# Interface mutations in a nanobody designed against a Chitinophaga AMP-binding protein

The target was an AMP-binding protein from Chitinophaga sp. GbtcB8, possibly a single domain of it. The site comprised a largely hydrophobic helical face with neighboring strands and loops.

Target sequence: MLTYRQLDEHANRLAHYLQTKYSVGNGVLVGIFQERSEWQVISILGIMKAGAAYVPVDPAYPQERIRYILSDSDLRVLLDEAALSQFREELADYPVTALPRTLQPD

Starting nanobody sequence: QVQLVESGGGLVQAGGSLRLSCAASGSISSYNIVGWYRQAPGKQRELVAAILLKDIIYYADSVKGRFTLSRDNAKNTVYLQMNSLKPEDTAVYYCNVQRGRAYWGQGTQVTVSS

Computed backbone of the complex, before any changes:
Amino acid sequence: MLTYRQLDEHANRLAHYLQTKYSVGNGVLVGIFQERSEWQVISILGIMKAGAAYVPVDPAYPQERIRYILSDSDLRVLLDEAALSQFREELADYPVTALPRTLQPD
Amino acid sequence: QVQLVESGGGLVQAGGSLRLSCAASGSISSYNIVGWYRQAPGKQRELVAAILLKDIIYYADSVKGRFTLSRDNAKNTVYLQMNSLKPEDTAVYYCNVQRGRAYWGQGTQVTVSS
């Protein structure tokens, strides 16, 4: 079980990872296709800290709904379990500090 | 599409308090993220506080213990109680809700004088 600080630190690392690896930032959509867990919370926070918006893709949704969301949403990246596993292997490569956020609402 | 209208900002002395309100034109209980961001002059917008997945509350370290996020689902309103305000809290505060897409208010100015 992760502490609040550990969740926040992981979310900061994820924000850096998304920004660096996938050019995630203002106006970008990132999907989350995960079971409910602490890592889902980390994913949401990381996306928010990167200045992007998250799109929920719950594994419990009907398959038609999942397919529609994935085809309609223009996601830059989908954070499924495989993507999370990759990120967790690279955790140490990314800072625990919050990144500056640039948001240009239009 | 939901519309958000912030209110309650203003000028206050350091150590004072303000309560920000965000009135939504529709139900806020269905959103996975409900919260507040702020943007200070010359700085980037930052996350201040949010309710995540409808029940997990996050606060940025800079405001934890001083700010309290709450909501009234019956009134479709989100509140940010800001106590022990510091000059560093000076910013435009934006209400935000997200469900597959982010919706933003116009912002309300908070100015904390020393």
């Amino acid at each position: 079980m992760l502490t609040y600080r550990q969740l926040d630190e992981h979310a900061n690392r994820l924000a850096h990872y998304l920004q660096t690896k996938y050019s995630v930032g203002n106006g970008v959509l990132v999907g989350i296709f995960q079971e409910r867990s602490e890592w889902q919370v980390i994913s949401i926070l990381g996306i928010m800290k990167a200045g992007a918006a998250y799109v929920p893709v719950d594994p419990a949704y009907p398959q038609e709904r999942i397919r529609y969301i994935l085809s309609d949403s223009d996601l830059r990246v989908l954070l499924d379990e495989a993507a999370l596993s990759q990120f967790r292997e690279e955790l140490a490569d990314y800072p625990v500090t919050a990144l500056p956020r640039t948001l240009q609402p239009d | 599409q939901v519309q958000l209208v912030e209110s309650g900002g203003g000028l206050v002395q350091a150590g004072g308090s303000l309560r920000l309100s965000c009135a939504a034109s529709g139900s806020i209980s269905s959103y996975n993220i409900v919260g507040w961001y702020r943007q200070a002059p010359g700085k980037q917008r930052e996350l201040v506080a949010a309710i995540l997945l409808k029940d997990i509350i996050y606060y940025a370290d800079s405001v934890k213990g001083r700010f309290t996020l709450s909501r009234d689902n019956a009134k479709n309103t989100v509140y940010l109680q800001m106590n022990s305000l510091k000059p560093e809290d000076t910013a435009v505060y934006y209400c935000n809700v997200q469900r597959g897409r982010a919706y933003w208010g116009q912002g309300t100015q908070v100015t904390v004088s020393s």

Initially, the nanobody's CDR1 and CDR2 loops covered target Ile44, Leu45, Met48 and Tyr54, with a salt bridge to target Arg36, while its framework reached target Pro100 to Leu103. All structures and outcomes here were predicted by a model and remain experimentally unverified. Each variant carried mutations in the parent, the best nanobody up to that point.

## 1. Ile33→Ala, Asp55→Glu

In CDR1, Ile33 lay against target Ile44, Met48 and Tyr54; in CDR2, Asp55 paired with target Arg36. Computed binding went up sharply, and the variant became the parent. Ala33 touched only target Met48, Glu55 kept the salt bridge, and binder Asn32 and Tyr37 gained backbone-mediated hydrogen bonds to target Tyr54 and Met48, respectively. The smaller alanine may have let CDR1 settle closer, although neither mutation was tested alone.

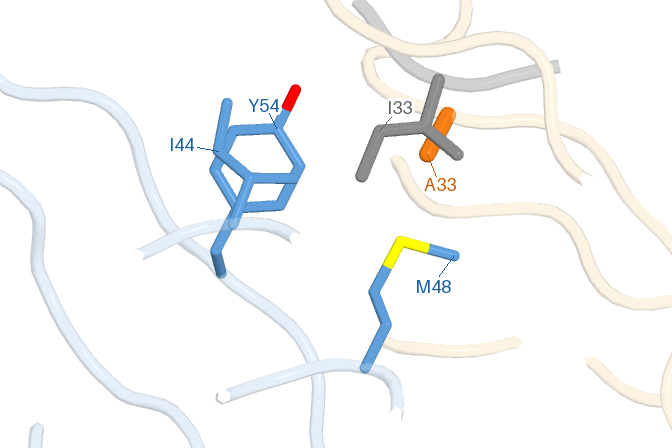
Ile33→Ala, with the old side chain in gray, the new one in orange, and target Ile44, Met48 and Tyr54 in blue. The close-ups each come from a single predicted structure, whose polar contacts are dashed; only those that persist from model to model count as bonds in the text.

## 2. Leu53→Asp, Gly100→Ser

Leu53 in CDR2 rested on target Ile44, and Gly100 in CDR3 grazed target Leu29 and Val55. The calculation strongly disfavored this pair. Asp53 formed a salt bridge with target Arg36, while Ser100 brushed only target Leu29. These contacts did not explain the loss.

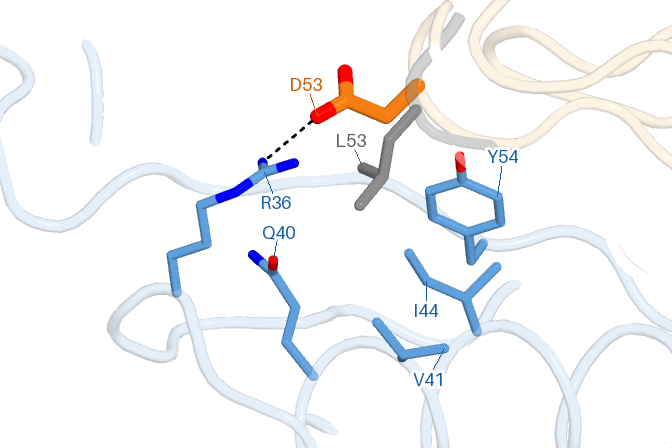
Leu53→Asp beside target Arg36, Gln40 and Ile44.

## 3. Tyr31→Phe, Leu52→Phe, Leu53→Asp

Tyr31 in CDR1 had no persistent contact. Leu52 in CDR2 covered target Ile44, Leu45 and Met48, and Leu53 touched target Ile44. The variant outperformed the parent in silico, and all three mutations were carried forward. Phe31 remained unengaged, Phe52 lay across target Val41, Ile44 and Leu45, and Asp53 added a salt bridge to target Arg36. An aromatic ring on the hydrophobic helix and an acid beside the arginine plausibly worked together, since the same bridge had not sufficed in variant 2.

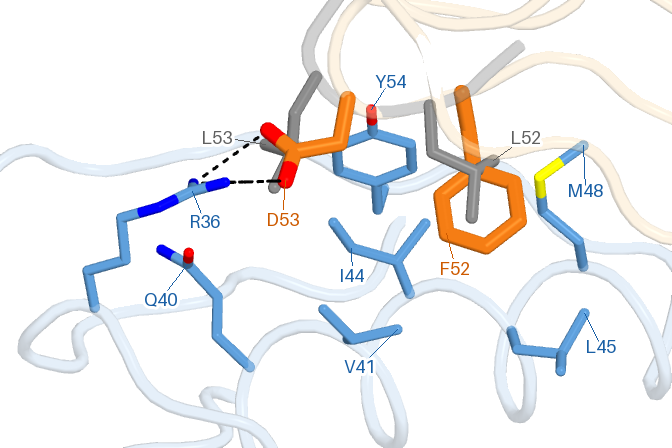
Leu52→Phe and Leu53→Asp near target Arg36, Val41, Ile44 and Leu45.

## 4. Tyr58→Ile, Tyr59→Arg, Gln98→Val

In CDR2, Tyr58 contacted target Leu45 and hydrogen-bonded to target Lys49, while Tyr59 skimmed target Tyr4. Gln98 in CDR3 bonded to the target backbone at Ala52 and Tyr54. Computed binding fell steeply. The model could not place the variant reliably. Valine cannot make glutamine's side-chain hydrogen bonds, which may have contributed.

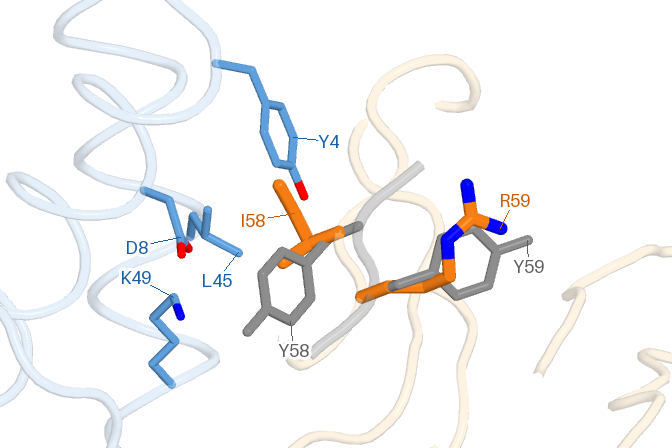
Tyr58→Ile and Tyr59→Arg, laid onto the parent's pose, with target Tyr4, Asp8, Leu45 and Lys49.

## 5. Asn32→Leu, Phe52→Leu

Asn32 in CDR1 hydrogen-bonded to target Tyr54 through both backbone and side chain, and Phe52 covered target Val41, Ile44 and Leu45. This variant greatly underperformed in silico. Leu32 touched target Tyr54 and Pro56 without hydrogen bonding, and Leu52 no longer reached target Ile44. The lost polar anchor and thinner packing could each have mattered.

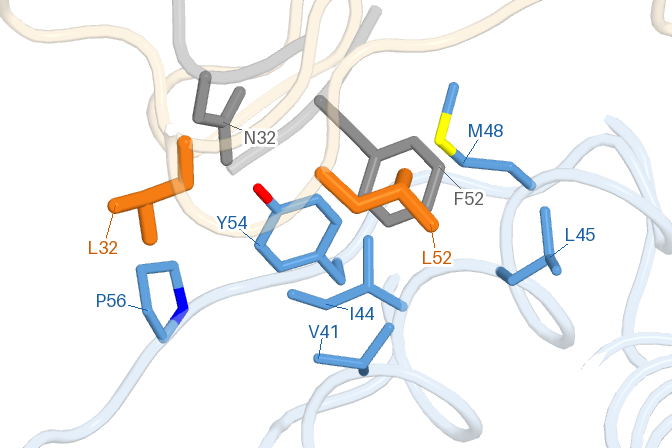
Asn32→Leu and Phe52→Leu with target Val41, Ile44, Leu45, Tyr54 and Pro56.

## 6. Ala33→Ile, Phe52→Leu

Both mutations restored starting residues, where Ala33 had touched target Met48 and Phe52 the target helix. The calculation heavily disfavored the result and gave no dependable binding orientation. Renewed crowding at position 33 would fit variant 1, but removal of the aromatic ring was also a candidate.

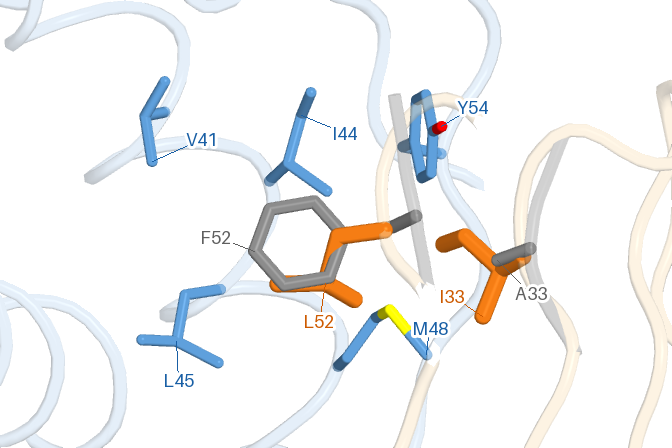
Ala33→Ile and Phe52→Leu, superimposed on the parent's pose, with target Ile44, Leu45, Met48 and Tyr54.

## 7. Ala33→Pro, Asp53→Leu

Ala33 sat against target Met48, while Asp53 paired with target Arg36 and touched target Ile44. Predicted binding dropped far below the parent's, and the arrangement of the complex was uncertain. Proline may have distorted the backbone beside binder Asn32, and leucine could not form a salt bridge.

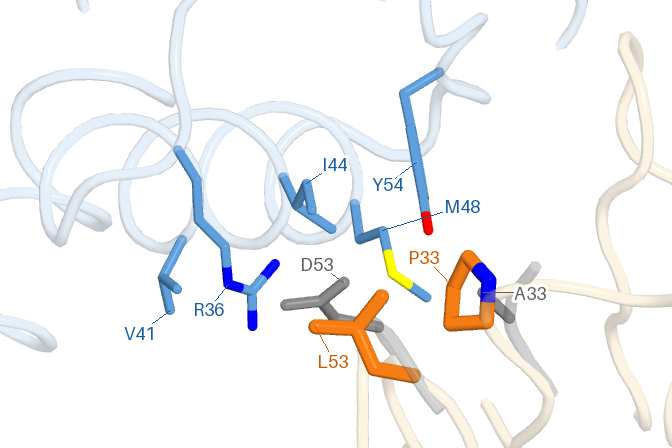
Ala33→Pro and Asp53→Leu, laid onto the parent's pose, with target Arg36, Ile44 and Met48.

## 8. Ala33→Ile, Asp53→Leu

Ala33, next to target Met48, and Asp53, the partner of target Arg36, reverted to their starting residues. The variant underperformed in silico by a wide margin. The nanobody shifted, placing Ile33 on target Met48 and Tyr54 and leaving Leu53 with only target Ile44. Binder Asn32 and Gln98 lost hydrogen bonds, suggesting that added hydrophobic bulk came at the expense of polar anchoring.

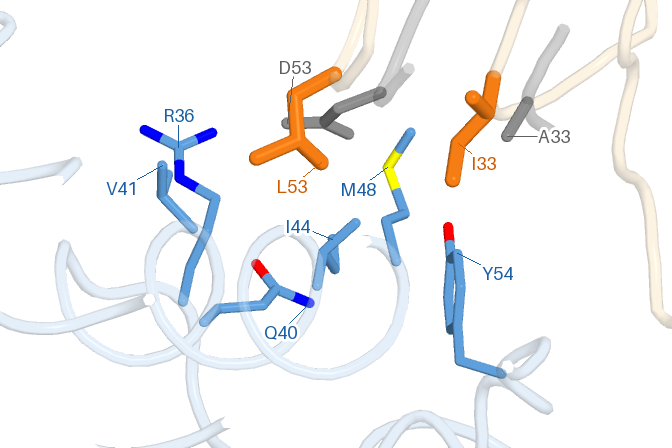
Ala33→Ile and Asp53→Leu among target Arg36, Ile44, Met48 and Tyr54.

## 9. Ala33→Arg, Gly100→Asp

Ala33 contacted target Met48, and Gly100 lay just within reach of target Leu29 and Val55. Computed binding went down sharply, with no well-defined complex. Both mutations put charges near hydrophobic residues, and arginine was probably too large for alanine's space.

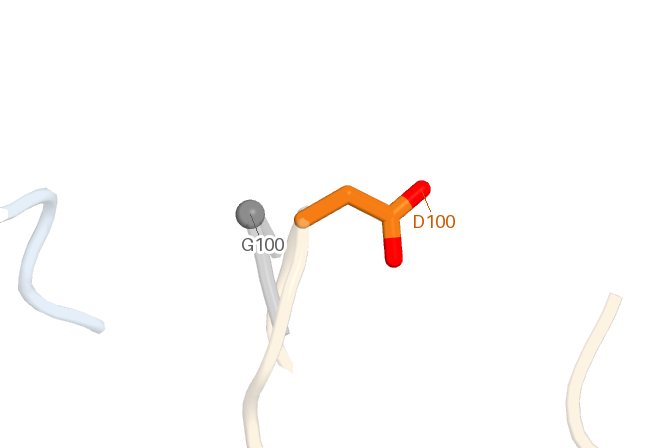
Gly100→Asp, laid onto the parent's pose, with no target residue near enough to be drawn.

## 10. Phe52→Trp, Gly100→Ser

Phe52 covered target Val41, Ile44 and Leu45, whereas Gly100 made only glancing contacts. The variant was disfavored by the calculation. Trp52 exchanged target Val41 for Met48, and Ser100 stayed marginal. Binder Ala33 lost its contact and Asn32 a hydrogen bond, so the larger ring may have nudged CDR1 aside, although serine could have shared responsibility.

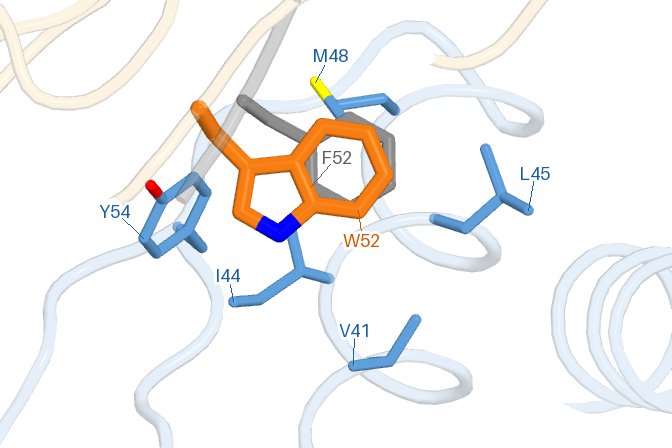
Phe52→Trp against target Val41, Ile44, Leu45 and Met48.

## 11. Phe52→His, Tyr58→Gly

Phe52 spanned the target helix, and Tyr58 engaged target Leu45 and Lys49. A large fall in computed binding followed. His52 retained only target Ile44, and Gly58 scarcely reached target Tyr4 and Leu45. Introducing a more polar ring while deleting a side chain probably left the hydrophobic face poorly covered.

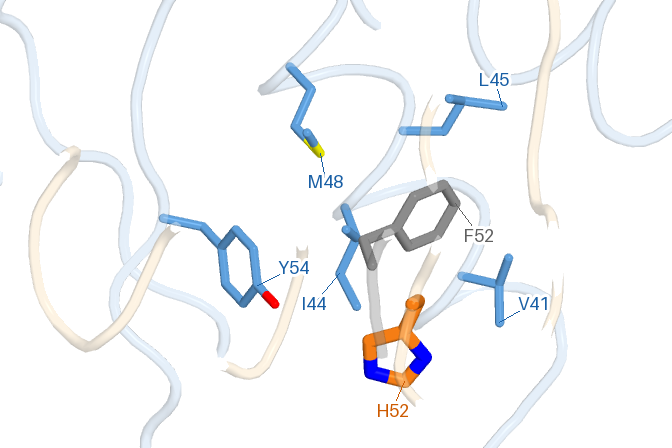
Phe52→His facing target Val41, Ile44, Leu45 and Met48.

## 12. Asn32→Ile, Gln98→Met

Both original amides hydrogen-bonded to the target backbone, Asn32 at Tyr54 and Gln98 at Ala52 and Tyr54. The variant was strongly disfavored by the calculation and could not be positioned with confidence. Exposed backbone groups need polar partners when buried, a role these hydrophobic replacements presumably could not fill.

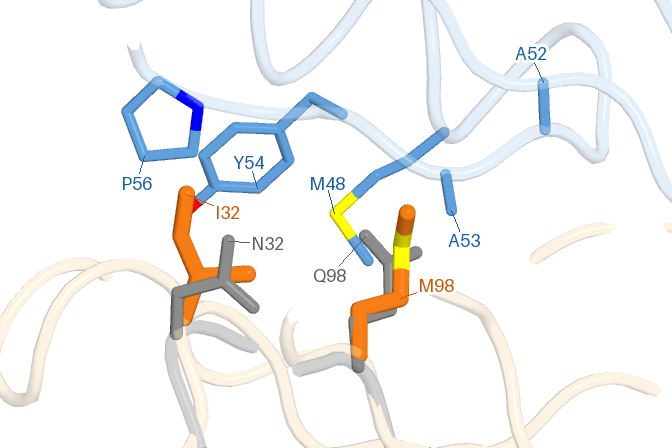
Asn32→Ile and Gln98→Met, superimposed on the parent's pose, with target Ala52, Ala53 and Tyr54.

## 13. Phe52→Arg, Tyr58→Phe

Phe52 rested on target Val41, Ile44 and Leu45, and Tyr58 hydrogen-bonded to target Lys49. In silico, this pair underperformed severely, yielding no trustworthy geometry. A charge on the hydrophobic helix was a likely cause, though its effect was not separated from loss of the tyrosine hydroxyl.

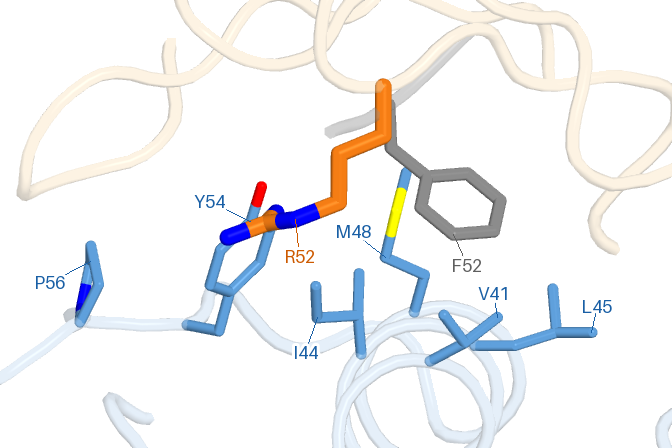
Phe52→Arg, laid onto the parent's pose, with target Val41, Ile44, Leu45 and Met48.

## 14. Asp53→Ile, Tyr58→Ile, Gly100→Arg

Asp53 paired with target Arg36, Tyr58 contacted target Leu45 and Lys49, and Gly100 grazed target Leu29 and Val55. Computed binding went down markedly. In a shifted pose, Ile53 met target Tyr54 and Pro56, Ile58 target Tyr4 and Val41, and Arg100 target Leu29. These contacts apparently did not repay the loss of the salt bridge and of framework interactions with target Met48.

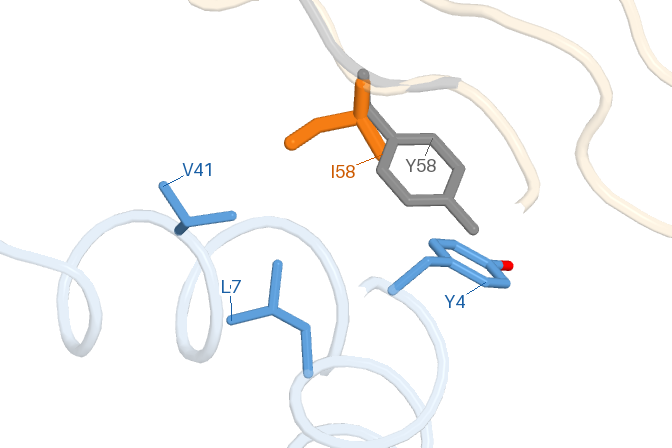
Tyr58→Ile near target Tyr4, Leu7 and Val41, with the parent laid onto the new pose.

## 15. Ala33→Asn, Phe52→Leu, Asp53→Ile

Ala33 touched target Met48, Phe52 covered the target helix, and Asp53 bridged to target Arg36. The calculation favored the parent by far. Asn33 hydrogen-bonded to target Tyr54, but binder Asn32 lost its bonds there. Leu52 kept only target Leu45, and Ile53 only target Ile44. The new bond seemingly could not offset these combined losses.

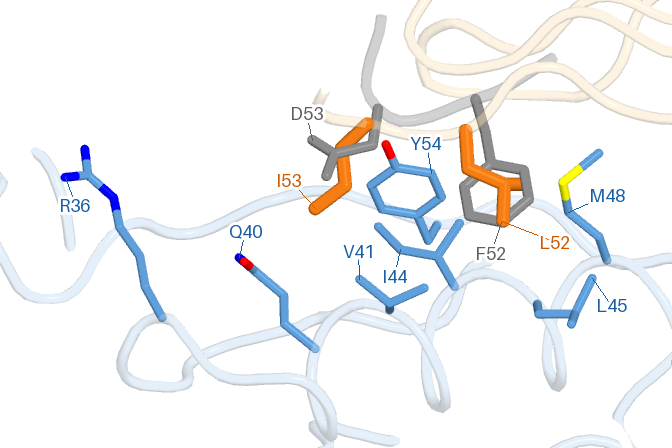
Phe52→Leu and Asp53→Ile beside target Arg36, Val41, Ile44 and Leu45.

## 16. Phe52→Pro, Ile56→Val

Phe52 lay across target Val41, Ile44 and Leu45, while Ile56 in CDR2 only brushed target Val41. The variant underperformed in silico. Pro52 kept target Ile44 and Leu45, and Val56 settled against target Val41, but binder Asn32 lost a hydrogen bond. Neighboring residues may have compensated only partly for the missing aromatic ring.

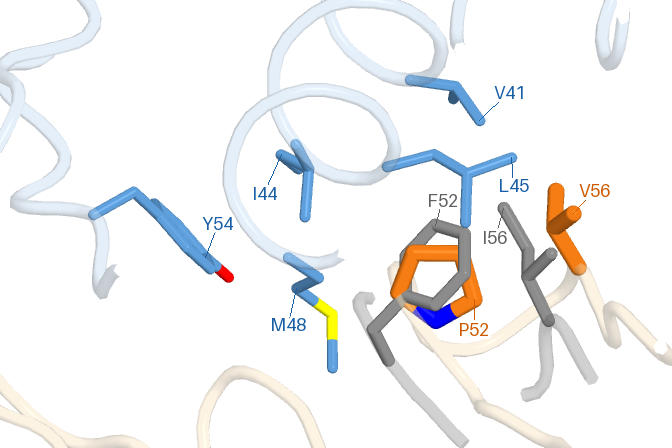
Phe52→Pro and Ile56→Val with target Val41, Ile44 and Leu45.

## 17. Glu55→Asp, Tyr58→Ile

In this parent, Glu55 no longer had a stable target contact, and Tyr58 engaged target Leu45 and Lys49. Computed binding went up, and both mutations were kept. The nanobody repositioned, with Asp55 bridging to target Arg36 and Ile58 lying against target Tyr4 and Val41. Some contacts with target Met48 disappeared, while the framework gained others at target Leu103 and Gln104. Ile58 had also appeared in the disfavored variants 4 and 14, so its value probably depended on the accompanying mutations.

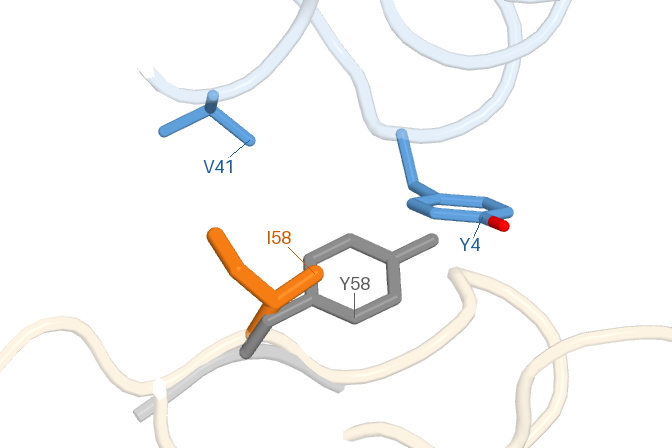
Tyr58→Ile near target Tyr4 and Val41, with the parent laid onto the new pose.

## Final design and target preferences

Variant 17 was the best design and far outperformed the start in silico, with a confidently predicted interface. It carried Tyr31→Phe, Ile33→Ala, Leu52→Phe, Leu53→Asp and Tyr58→Ile; position 55 had returned to aspartate.

Final nanobody sequence: QVQLVESGGGLVQAGGSLRLSCAASGSISSFNAVGWYRQAPGKQRELVAAIFDKDIIIYADSVKGRFTLSRDNAKNTVYLQMNSLKPEDTAVYYCNVQRGRAYWGQGTQVTVSS

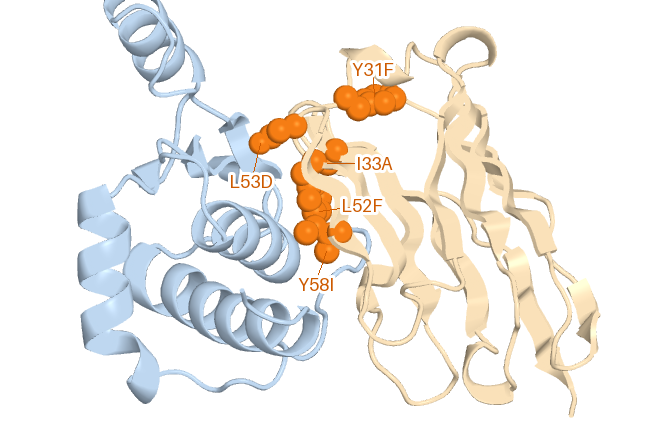
The final complex, with the target in pale blue, the nanobody in pale orange, and side chains differing from the start as orange spheres.

Because mutations were always combined, preferences at single positions remained inferences. The predictions favored a hydrophobic center, with binder Phe52 on target Ile44, Leu45 and Met48 and, alongside Asp55, binder Ile58 on target Tyr4 and Val41. They favored short acids at its edge: in the final model, binder Asp55 paired with target Arg36, and binder Asp53 hydrogen-bonded to target Gln40 and Tyr54. Near target Tyr54, they preferred amides at binder positions 32 and 98 and a small alanine at 33. Unchanged framework residues extended the interface to both ends of the target chain.

The combinations predicted to be worth avoiding included those with larger residues at binder position 33, hydrophobic replacements at 32 or 98, or a return to aliphatic residues at 53. The same held for replacing Phe52 with a smaller, larger or charged side chain, and for adding a side chain at Gly100.